# Side-chain replacements in a minibinder against a phage envelope protein

The target is a phage envelope protein from Bacteroidota.

Target sequence: MFTIAEIKAAHSNVKSGADFPAYITTIHGMGVIRYDVYVSDGHTDYYGERDFKISSDGKYDQLTISDVSNPGQFKVDLKAHQQGKTDYLTFCKDAAKSGVYKWQVVMKTLTCIYFDGAGQALLAEIIPQ

Starting binder sequence: EMTIAEFFAMAFLRLLEARRKLKAGDKSVRKEIEKVEGVFLTYFGPFLDVDELVRKYYEEQRQ

Backbone model:
């Protein structure tokens, strides 16, 4: 349905920072319906129709995910990350410590949802329309 | 409240300024660049090439 090379090429049509939602629109048009980022090693699963899936490699050495969810602390750490106070690996370590197992970006709804290891949604962000 | 689009537009401007300072010799902004790039990677996944986006932005400005 789609390839890693096509996903890598999708950013080539983004013209400015204000157009980053356009990247999401581009990969949705290619058939990506969502992608899941796994906190344990940073790999990403890109999903299409009929269980089609491709995966990235891991980005870092495996992190231990806490069995105890701490949504309050995670909200603080996510806000700090969004403010540019933490780099990517630091944010992933913070997320792991608070029990975040993965986060998921859903193309159709432009939402980012953070899940613990039990599958409970700890936090959801929606891009206003 | 800031929209996500406004959030990324501000983050991108922040990245552009930090990269300009780095090019001018201010190496202290490398950590700033890593932090702002981290925000883009969180939402757009591992295949977004932020350096290429910055380069394309400047190419569009020269036209």
């Amino acid at each position: 349905m789609f390839t890693i090379a096509e996903i890598k090429a999708a950013h080539s049509n983004v013209k400015s920072g204000a157009d980053f939602p356009a990247y999401i629109t581009t990969i949705h048009g290619m058939g990506v319906i969502r992608y899941d980022v796994y906190v344990s090693d940073g790999h990403t699963d890109y999903y299409g129709e009929r269980d089609f899936k491709i995966s990235s490699d891991g980005k870092y050495d495996q992190l231990t995910i806490s069995d105890v969810s701490n949504p309050g602390q995670f909200k603080v750490d996510l806000k700090a990350h969004q403010q540019g106070k933490t780099d990517y690996l630091t944010f992933c370590k913070d997320a792991a410590k608070s029990g975040v197992y993965k986060w998921q970006v859903v193309m159709k709804t432009l939402t980012c949802i953070y899940f613990d290891g039990a599958g409970q949604a700890l936090l959801a962000e929606i891009i206003p329309q | 409240e800031m929209t996500i689009a406004e959030f990324f537009a501000m983050a991108f401007l922040r990245l552009l300024e930090a990269r300009r300072k780095l090019k001018a010799g201010d190496k202290s902004v490398r950590k700033e660049i890593e932090k702002v790039e981290g925000v883009f990677l969180t939402y757009f996944g591992p295949f977004l090439d932020v350096d290429e986006l910055v380069r394309k932005y400047y190419e569009e400005q020269r036209q």

All structures and effects described here are predictions from a model, and none has been checked by experiment.

## Step 1: I4->V + Y43->L

The binder with I4->V + Y43->L is predicted to bind much less avidly than the starting design, which remains the baseline. Originally, I4 in helix 1 rests against target I127, while Y43 in helix 2 hydrogen bonds to target Q82 and E125 and, through backbone, to Y35. The variant cannot be placed reliably on the target, so its contacts offer no explanation.

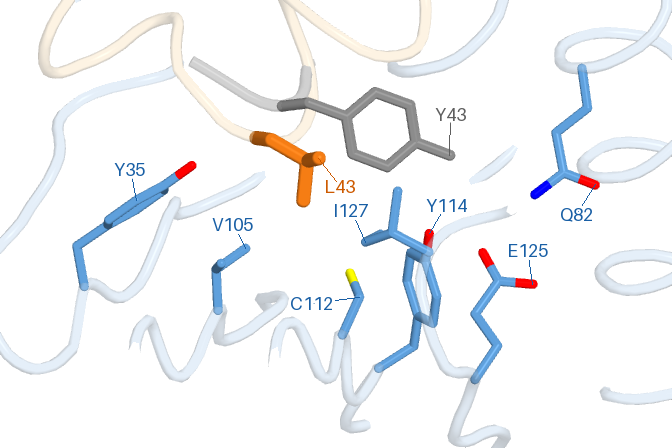
Y43->L near target Y35, Q82, C112 and E125, with the old side chain gray, the new one orange and target residues blue. In every panel, a dashed line is a polar contact in that particular model; the description keeps to bonds found in a majority of the models.

## Step 2: K35->G

With K35->G, predicted binding improves greatly. In helix 2, K35 lies against the target loop from G84 to D87, which glycine only grazes. At the binder's N-terminal end, T3 gains contact with target Q129, and I4 with target F20 and P21, although binder F7 and K56 lose some packing. The lysine may crowd the loop or repel target K85, so that removing it lets the binder settle differently. K35->G enters the baseline.

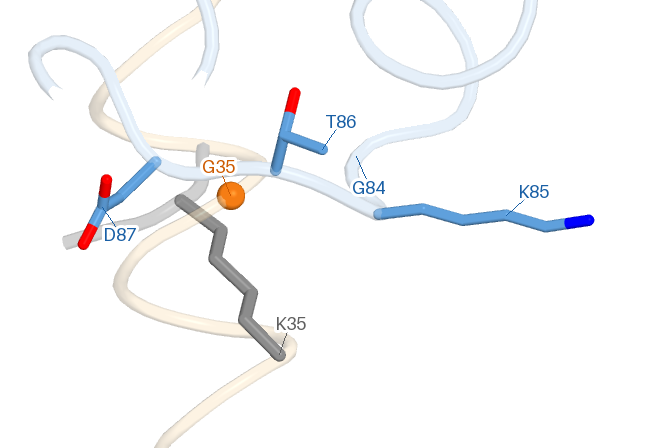
K35->G beside target G84, K85, T86 and D87.

## Step 3: I4->S

I4->S leaves the binder's predicted affinity about the same. Serine gives up packing against target F20, P21 and I127, keeps the main-chain hydrogen bond with P128 and adds a bond to that residue's backbone. The polar gain plausibly offsets the nonpolar loss. The baseline keeps I4.

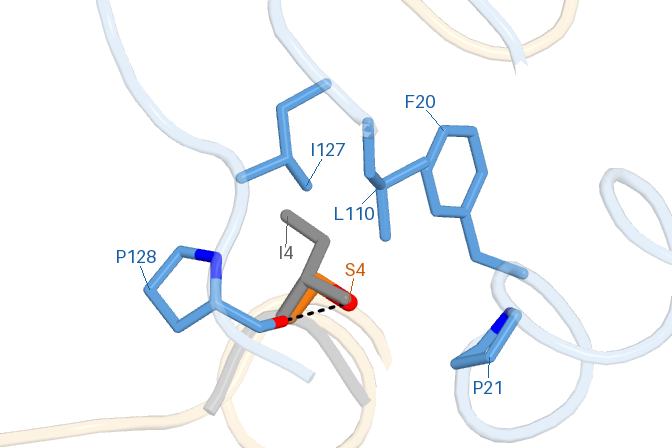
I4->S among target F20, P21, I127 and P128.

## Step 4: A9->M + Y43->N

When modelled, A9->M + Y43->N hurts binding severely and is not kept. In the baseline, A9 in helix 1 touches target A18, and Y43 lies against target F20 and C112 while bonding to Q82 and E125. Asparagine is probably too short to do both, but the variant has no dependable bound structure and the two effects cannot be separated.

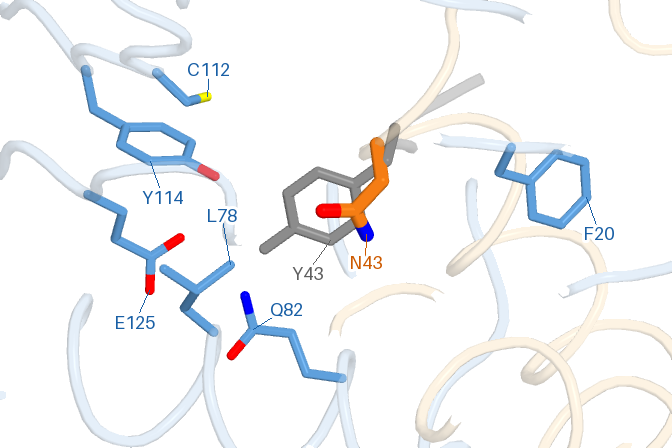
Y43->N with target F20, Q82, C112 and E125.

## Step 5: A5->F + F8->Y

The binder with A5->F + F8->Y is expected to bind far less avidly than the baseline. Both positions are in helix 1. Position 5 still meets target P21, while position 8 keeps target F20 but loses G17. Added bulk or a poorly accommodated hydroxyl could be responsible, though the small contact change does not account for so large a drop.

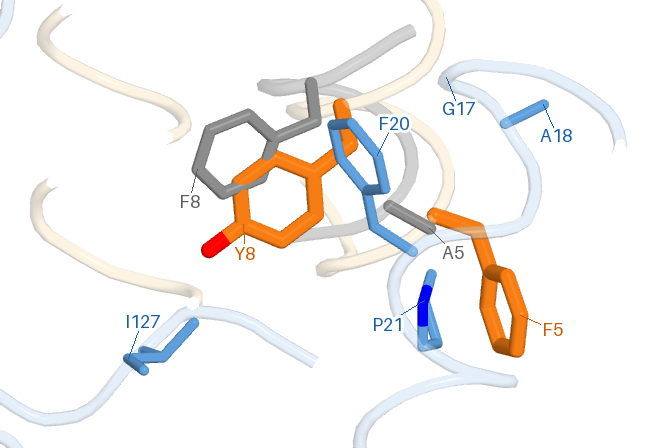
A5->F + F8->Y facing target G17, A18, F20 and P21.

## Step 6: Y43->T

With Y43->T, computed binding weakens sharply. Threonine retains contact with target F20 and the backbone bond to Y35, but loses C112 and the hydrogen bonds to Q82 and E125. Neighbouring binder T42 gains some packing but drops its backbone bond to target W103. This lone replacement suggests that the site needs tyrosine's reach: a hydroxyl on a short side chain is no substitute.

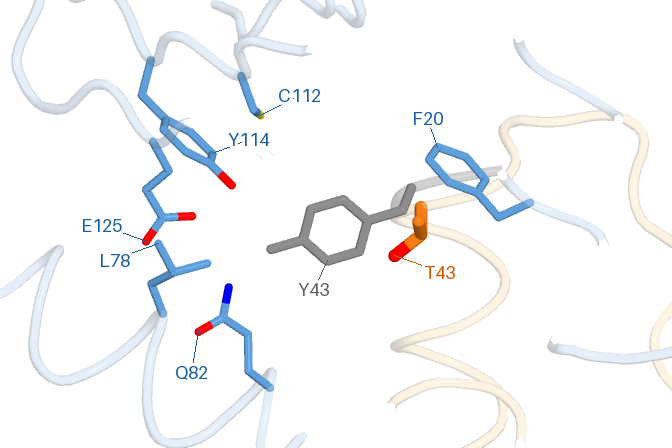
Y43->T amid target F20, Q82, C112 and E125.

## Step 7: F47->D + L53->M

F47->D + L53->M renders the binder more potent in predicted binding. F47, in the loop after helix 2, lies against target I4, I7, K8, H11, Y46 and S56. Aspartate keeps H11, hydrogen bonds to Y46 and S56, and forms a salt bridge with K59. In helix 3, M53 retains target V14 and S16 but loses K15. A carboxylate suits the target's hydroxyls and lysine, although its share of the gain is not isolated. Both replacements join the baseline.

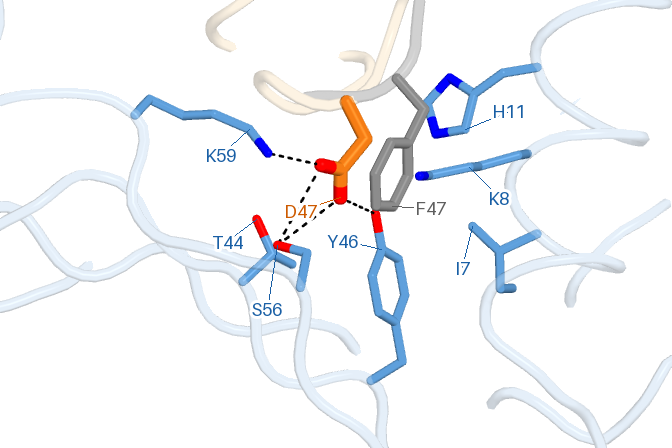
F47->D with target H11, Y46, S56 and K59.

## Step 8: R14->L + V39->S

In the model, R14->L + V39->S hurts binding badly. Leucine in helix 1 cannot make the arginine's hydrogen bond to the backbone of target Q83. In helix 2, serine trades valine's packing against target H81 and Q82 for a bond to the H81 backbone, and binder T42 also stops packing against H81. Either replacement could be costly, and neither is kept.

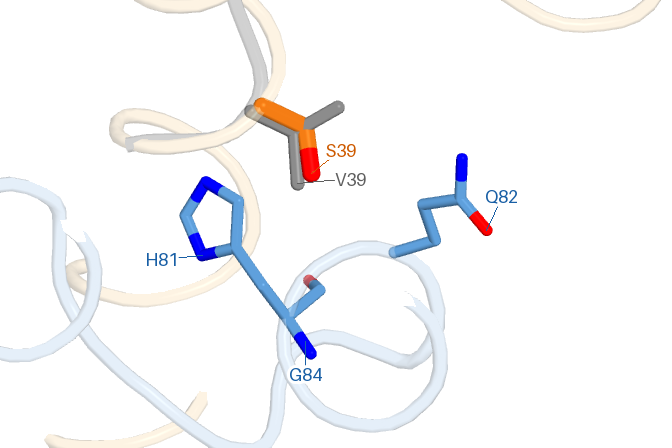
V39->S beside target H81, Q82 and G84.

## Step 9: F8->Y + Y43->L

The binder with F8->Y + Y43->L is predicted to bind much less avidly than the baseline. Y8 touches target G17 but no longer F20. L43 retains only target F20, losing the bonds to Y35, Q82 and E125, and binder R14 and T42 also lose hydrogen bonds. Both positions figured in earlier losses, and nonpolar bulk alone appears insufficient at 43.

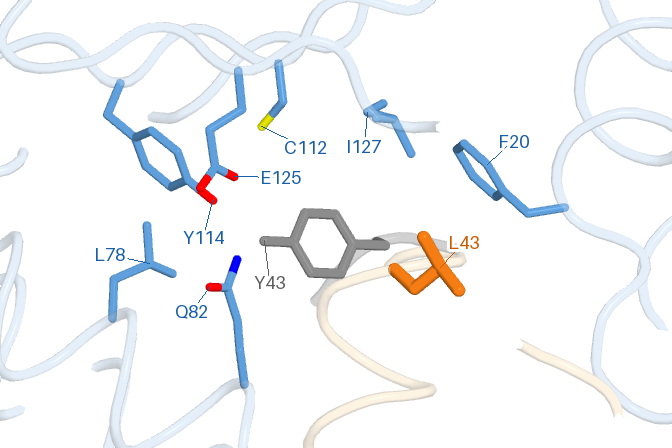
Y43->L among target F20, Q82, C112 and E125.

## Step 10: V39->T + D47->H

With V39->T + D47->H, predicted binding falls steeply. Threonine resembles valine in shape but is more polar, and it only skims target H81 and Q82. Histidine lies against target K8, H11 and S56 without the aspartate's hydrogen bonds or its salt bridge to K59. The drop may reflect damage at both sites.

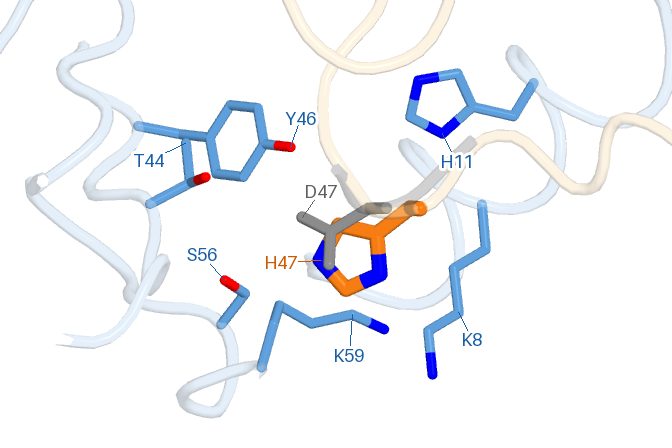
D47->H near target K8, H11, Y46, S56 and K59.

## Step 11: M2->V + E52->S

M2->V + E52->S makes the binder less potent in modelled binding. M2, at the N-terminus, brushes target P128, and E52 in helix 3 brushes target S12. Neither new residue holds a lasting contact. Such marginal contacts explain little; serine's lower tendency to form a helix is one possible factor.

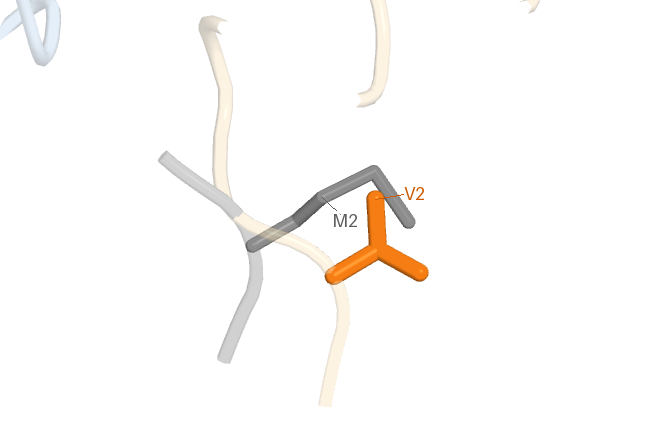
M2->V, with no target residue near enough to be drawn.

## Step 12: D47->S

Evaluated alone, D47->S hurts predicted binding. Serine hydrogen bonds to target K59, but the salt bridge, the bonds to Y46 and S56 and the contact with H11 disappear. Aspartate's charge and its ability to accept several hydrogen bonds seem to matter, and D47 stays in the baseline.

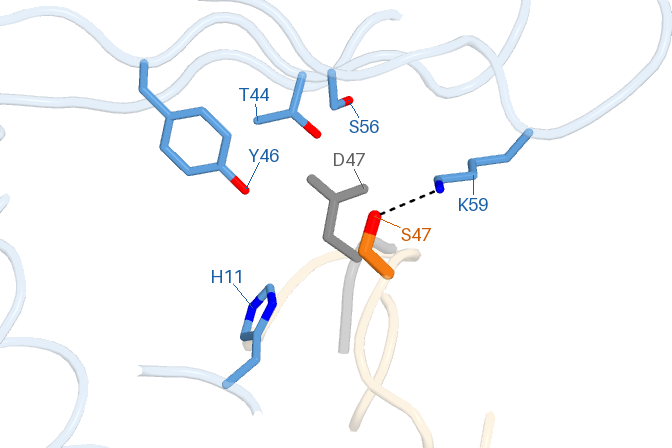
D47->S with target H11, Y46, S56 and K59.

## Step 13: D47->L + E52->D

The binder with D47->L + E52->D is expected to bind less avidly than the baseline. Leucine restores packing much like the original phenylalanine's, against target I4, K8, Y46 and S56, and backbone bonds to target H11 and Y23 appear. These gains may not repay the loss of aspartate's polar network. D52 still only grazes target S12, but could also contribute by destabilising helix 3.

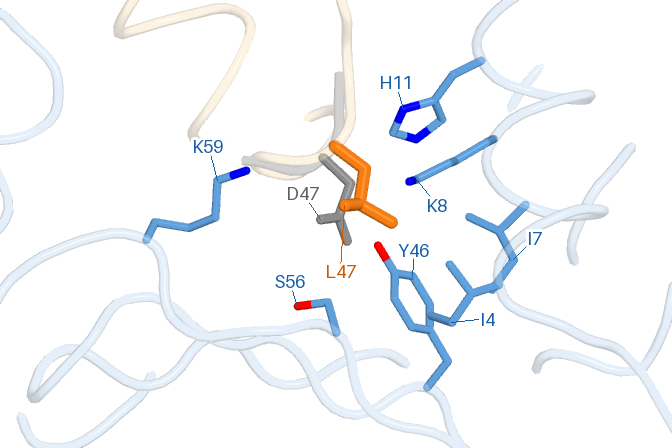
D47->L among target I4, K8, H11, Y46, S56 and K59.

## Step 14: V39->Y + L48->N

With V39->Y + L48->N, computed binding weakens greatly. Tyrosine keeps target Q82 but loses H81. In the binder loop, N48 scarcely reaches target H11, against which leucine rested, and binder F44 loses target D19. An oversized ring at 39 and reduced nonpolar contact at 48 are both plausible causes.

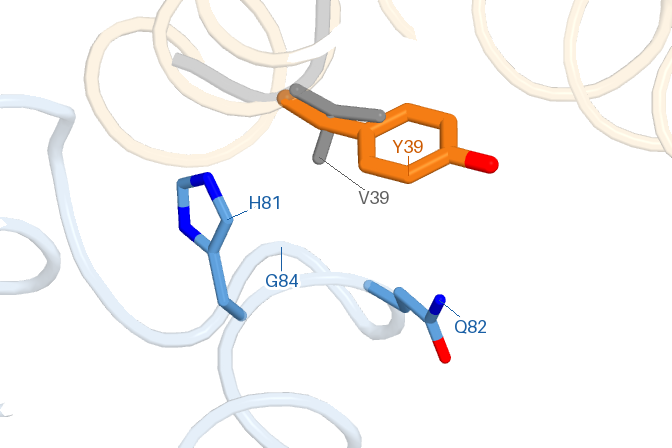
V39->Y beside target H81, Q82 and G84.

## Step 15: I4->S + A9->Q

I4->S + A9->Q renders the binder more potent in predicted binding. Whereas A9 hardly reaches target A18, glutamine rests against it and hydrogen bonds to S16 and the backbones of G17 and A18. S4 again exchanges packing for a bond to the backbone of target P128. Because I4->S alone was neutral, Q9 is the likelier source of the gain, though that comparison used an earlier baseline. Both replacements are carried forward.

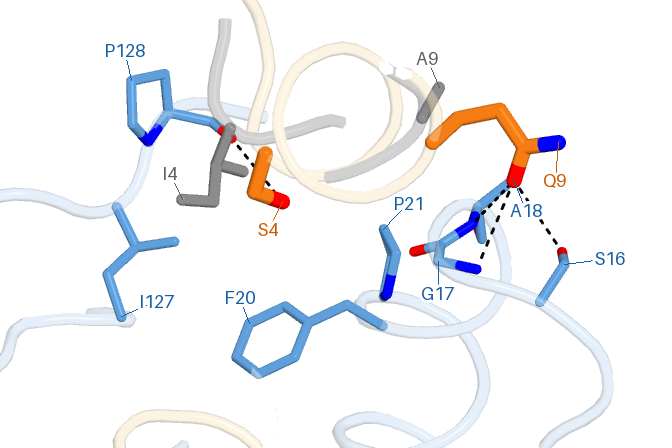
I4->S + A9->Q with target S16, G17, A18 and P128.

## Step 16: S4->I + E52->Q

When modelled, S4->I + E52->Q hurts binding. The restored isoleucine contacts target F20 and L110 but makes neither of serine's bonds to P128, and binder E1 also leaves P128. Q52 touches target S12 as glutamate does. Serine may be more useful in this background than in step 3, or the lost charge at 52 may matter.

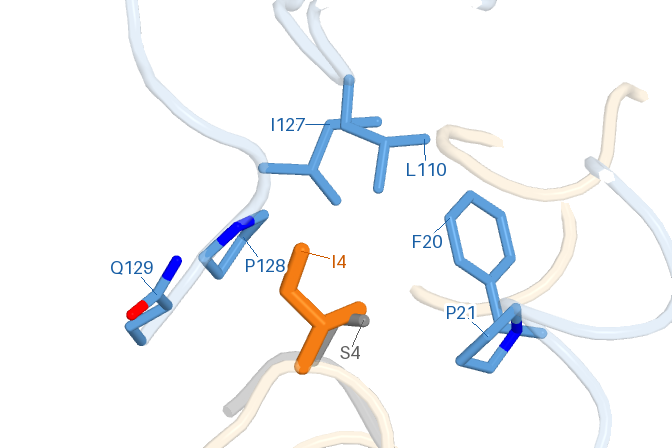
S4->I near target F20, L110, I127 and P128.

## Step 17: Q9->T + V39->H

The binder with Q9->T + V39->H is predicted to bind far less avidly than the baseline. The shorter threonine loses glutamine's hydrogen bonds to target S16, G17 and A18. Histidine stays against target Q82 and bonds to its backbone, but binder R14 loses its bond to target Q83. Both replacements may contribute.

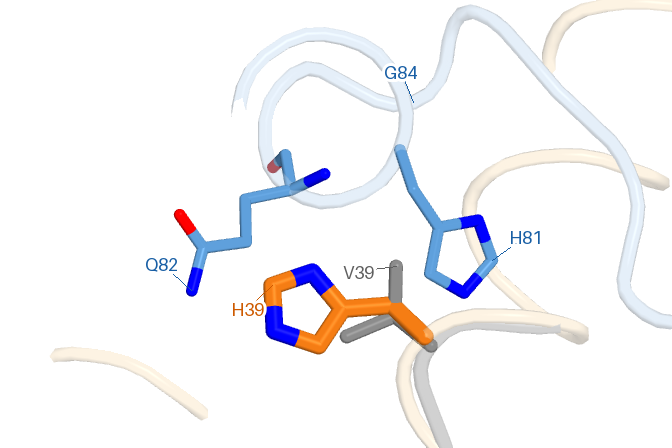
V39->H next to target H81, Q82 and G84.

## Step 18: F8->W + E52->G

With F8->W + E52->G, predicted binding weakens sharply. Tryptophan keeps target F20 but loses G17. Binder E1 and T3 come away from target P128 and Q129, and S4 loses its main-chain bond to P128, suggesting that the larger ring displaces the binder's N-terminus. Glycine gives up target S12 and may also loosen helix 3. Neither is kept.

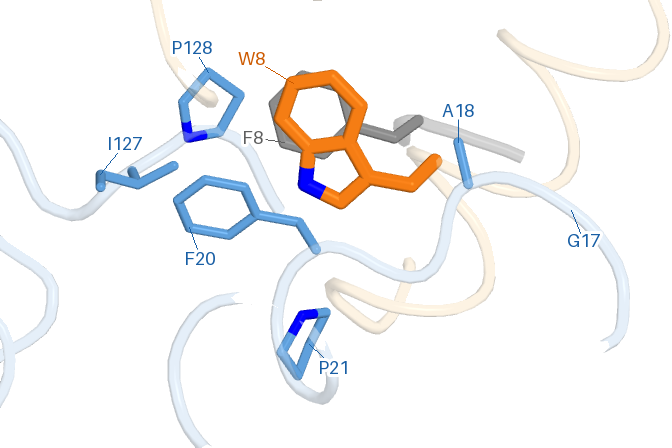
F8->W among target G17, F20, P21 and P128.

## The highest-ranked design

The best design overall is that of step 15, carrying I4->S + A9->Q + K35->G + F47->D + L53->M. It is predicted to bind far better than the starting design, with a confidently modelled interface.

Final binder sequence: EMTSAEFFQMAFLRLLEARRKLKAGDKSVRKEIEGVEGVFLTYFGPDLDVDEMVRKYYEEQRQ

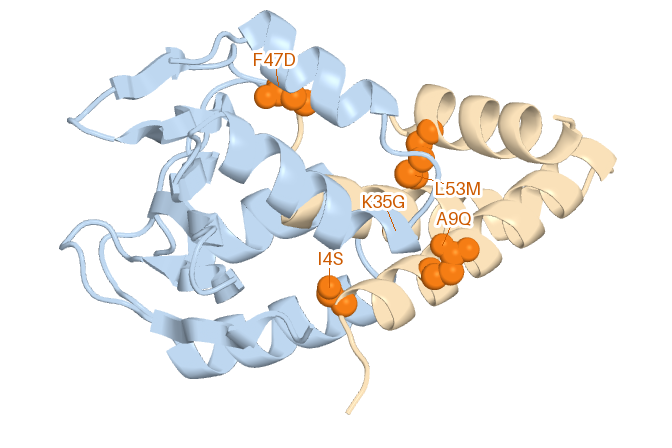
The whole final complex, with the target pale blue, the binder pale orange and side chains that differ from the start as orange spheres.

## What the predictions favor

In helix 2, the predictions favor tyrosine at binder position 43, long enough to lie against target C112 and hydrogen bond to Q82 and E125. Every variant with a shorter residue there fares far worse. So does every variant replacing V39 with a polar or larger residue, though always alongside another replacement. At 35, glycine is strongly preferred to lysine. Binder T42 and F44 also make extensive contacts but were not varied.

In the following loop, aspartate is favored at 47, where it engages target Y46, S56 and K59. Serine is less suitable, and variants with phenylalanine, leucine or histidine rank lower in paired replacements. Methionine at 53 accompanies the aspartate, with no separate evidence of benefit.

In helix 1, the favored combination is phenylalanine at 8 against target G17 and F20, glutamine at 9 reaching target S16 to A18, and serine at 4 bonding to target P128, although serine alone is neutral. On the evidence of paired replacements, larger rings at 8, the loss of R14 or L48, and departures from glutamate at 52 are best avoided.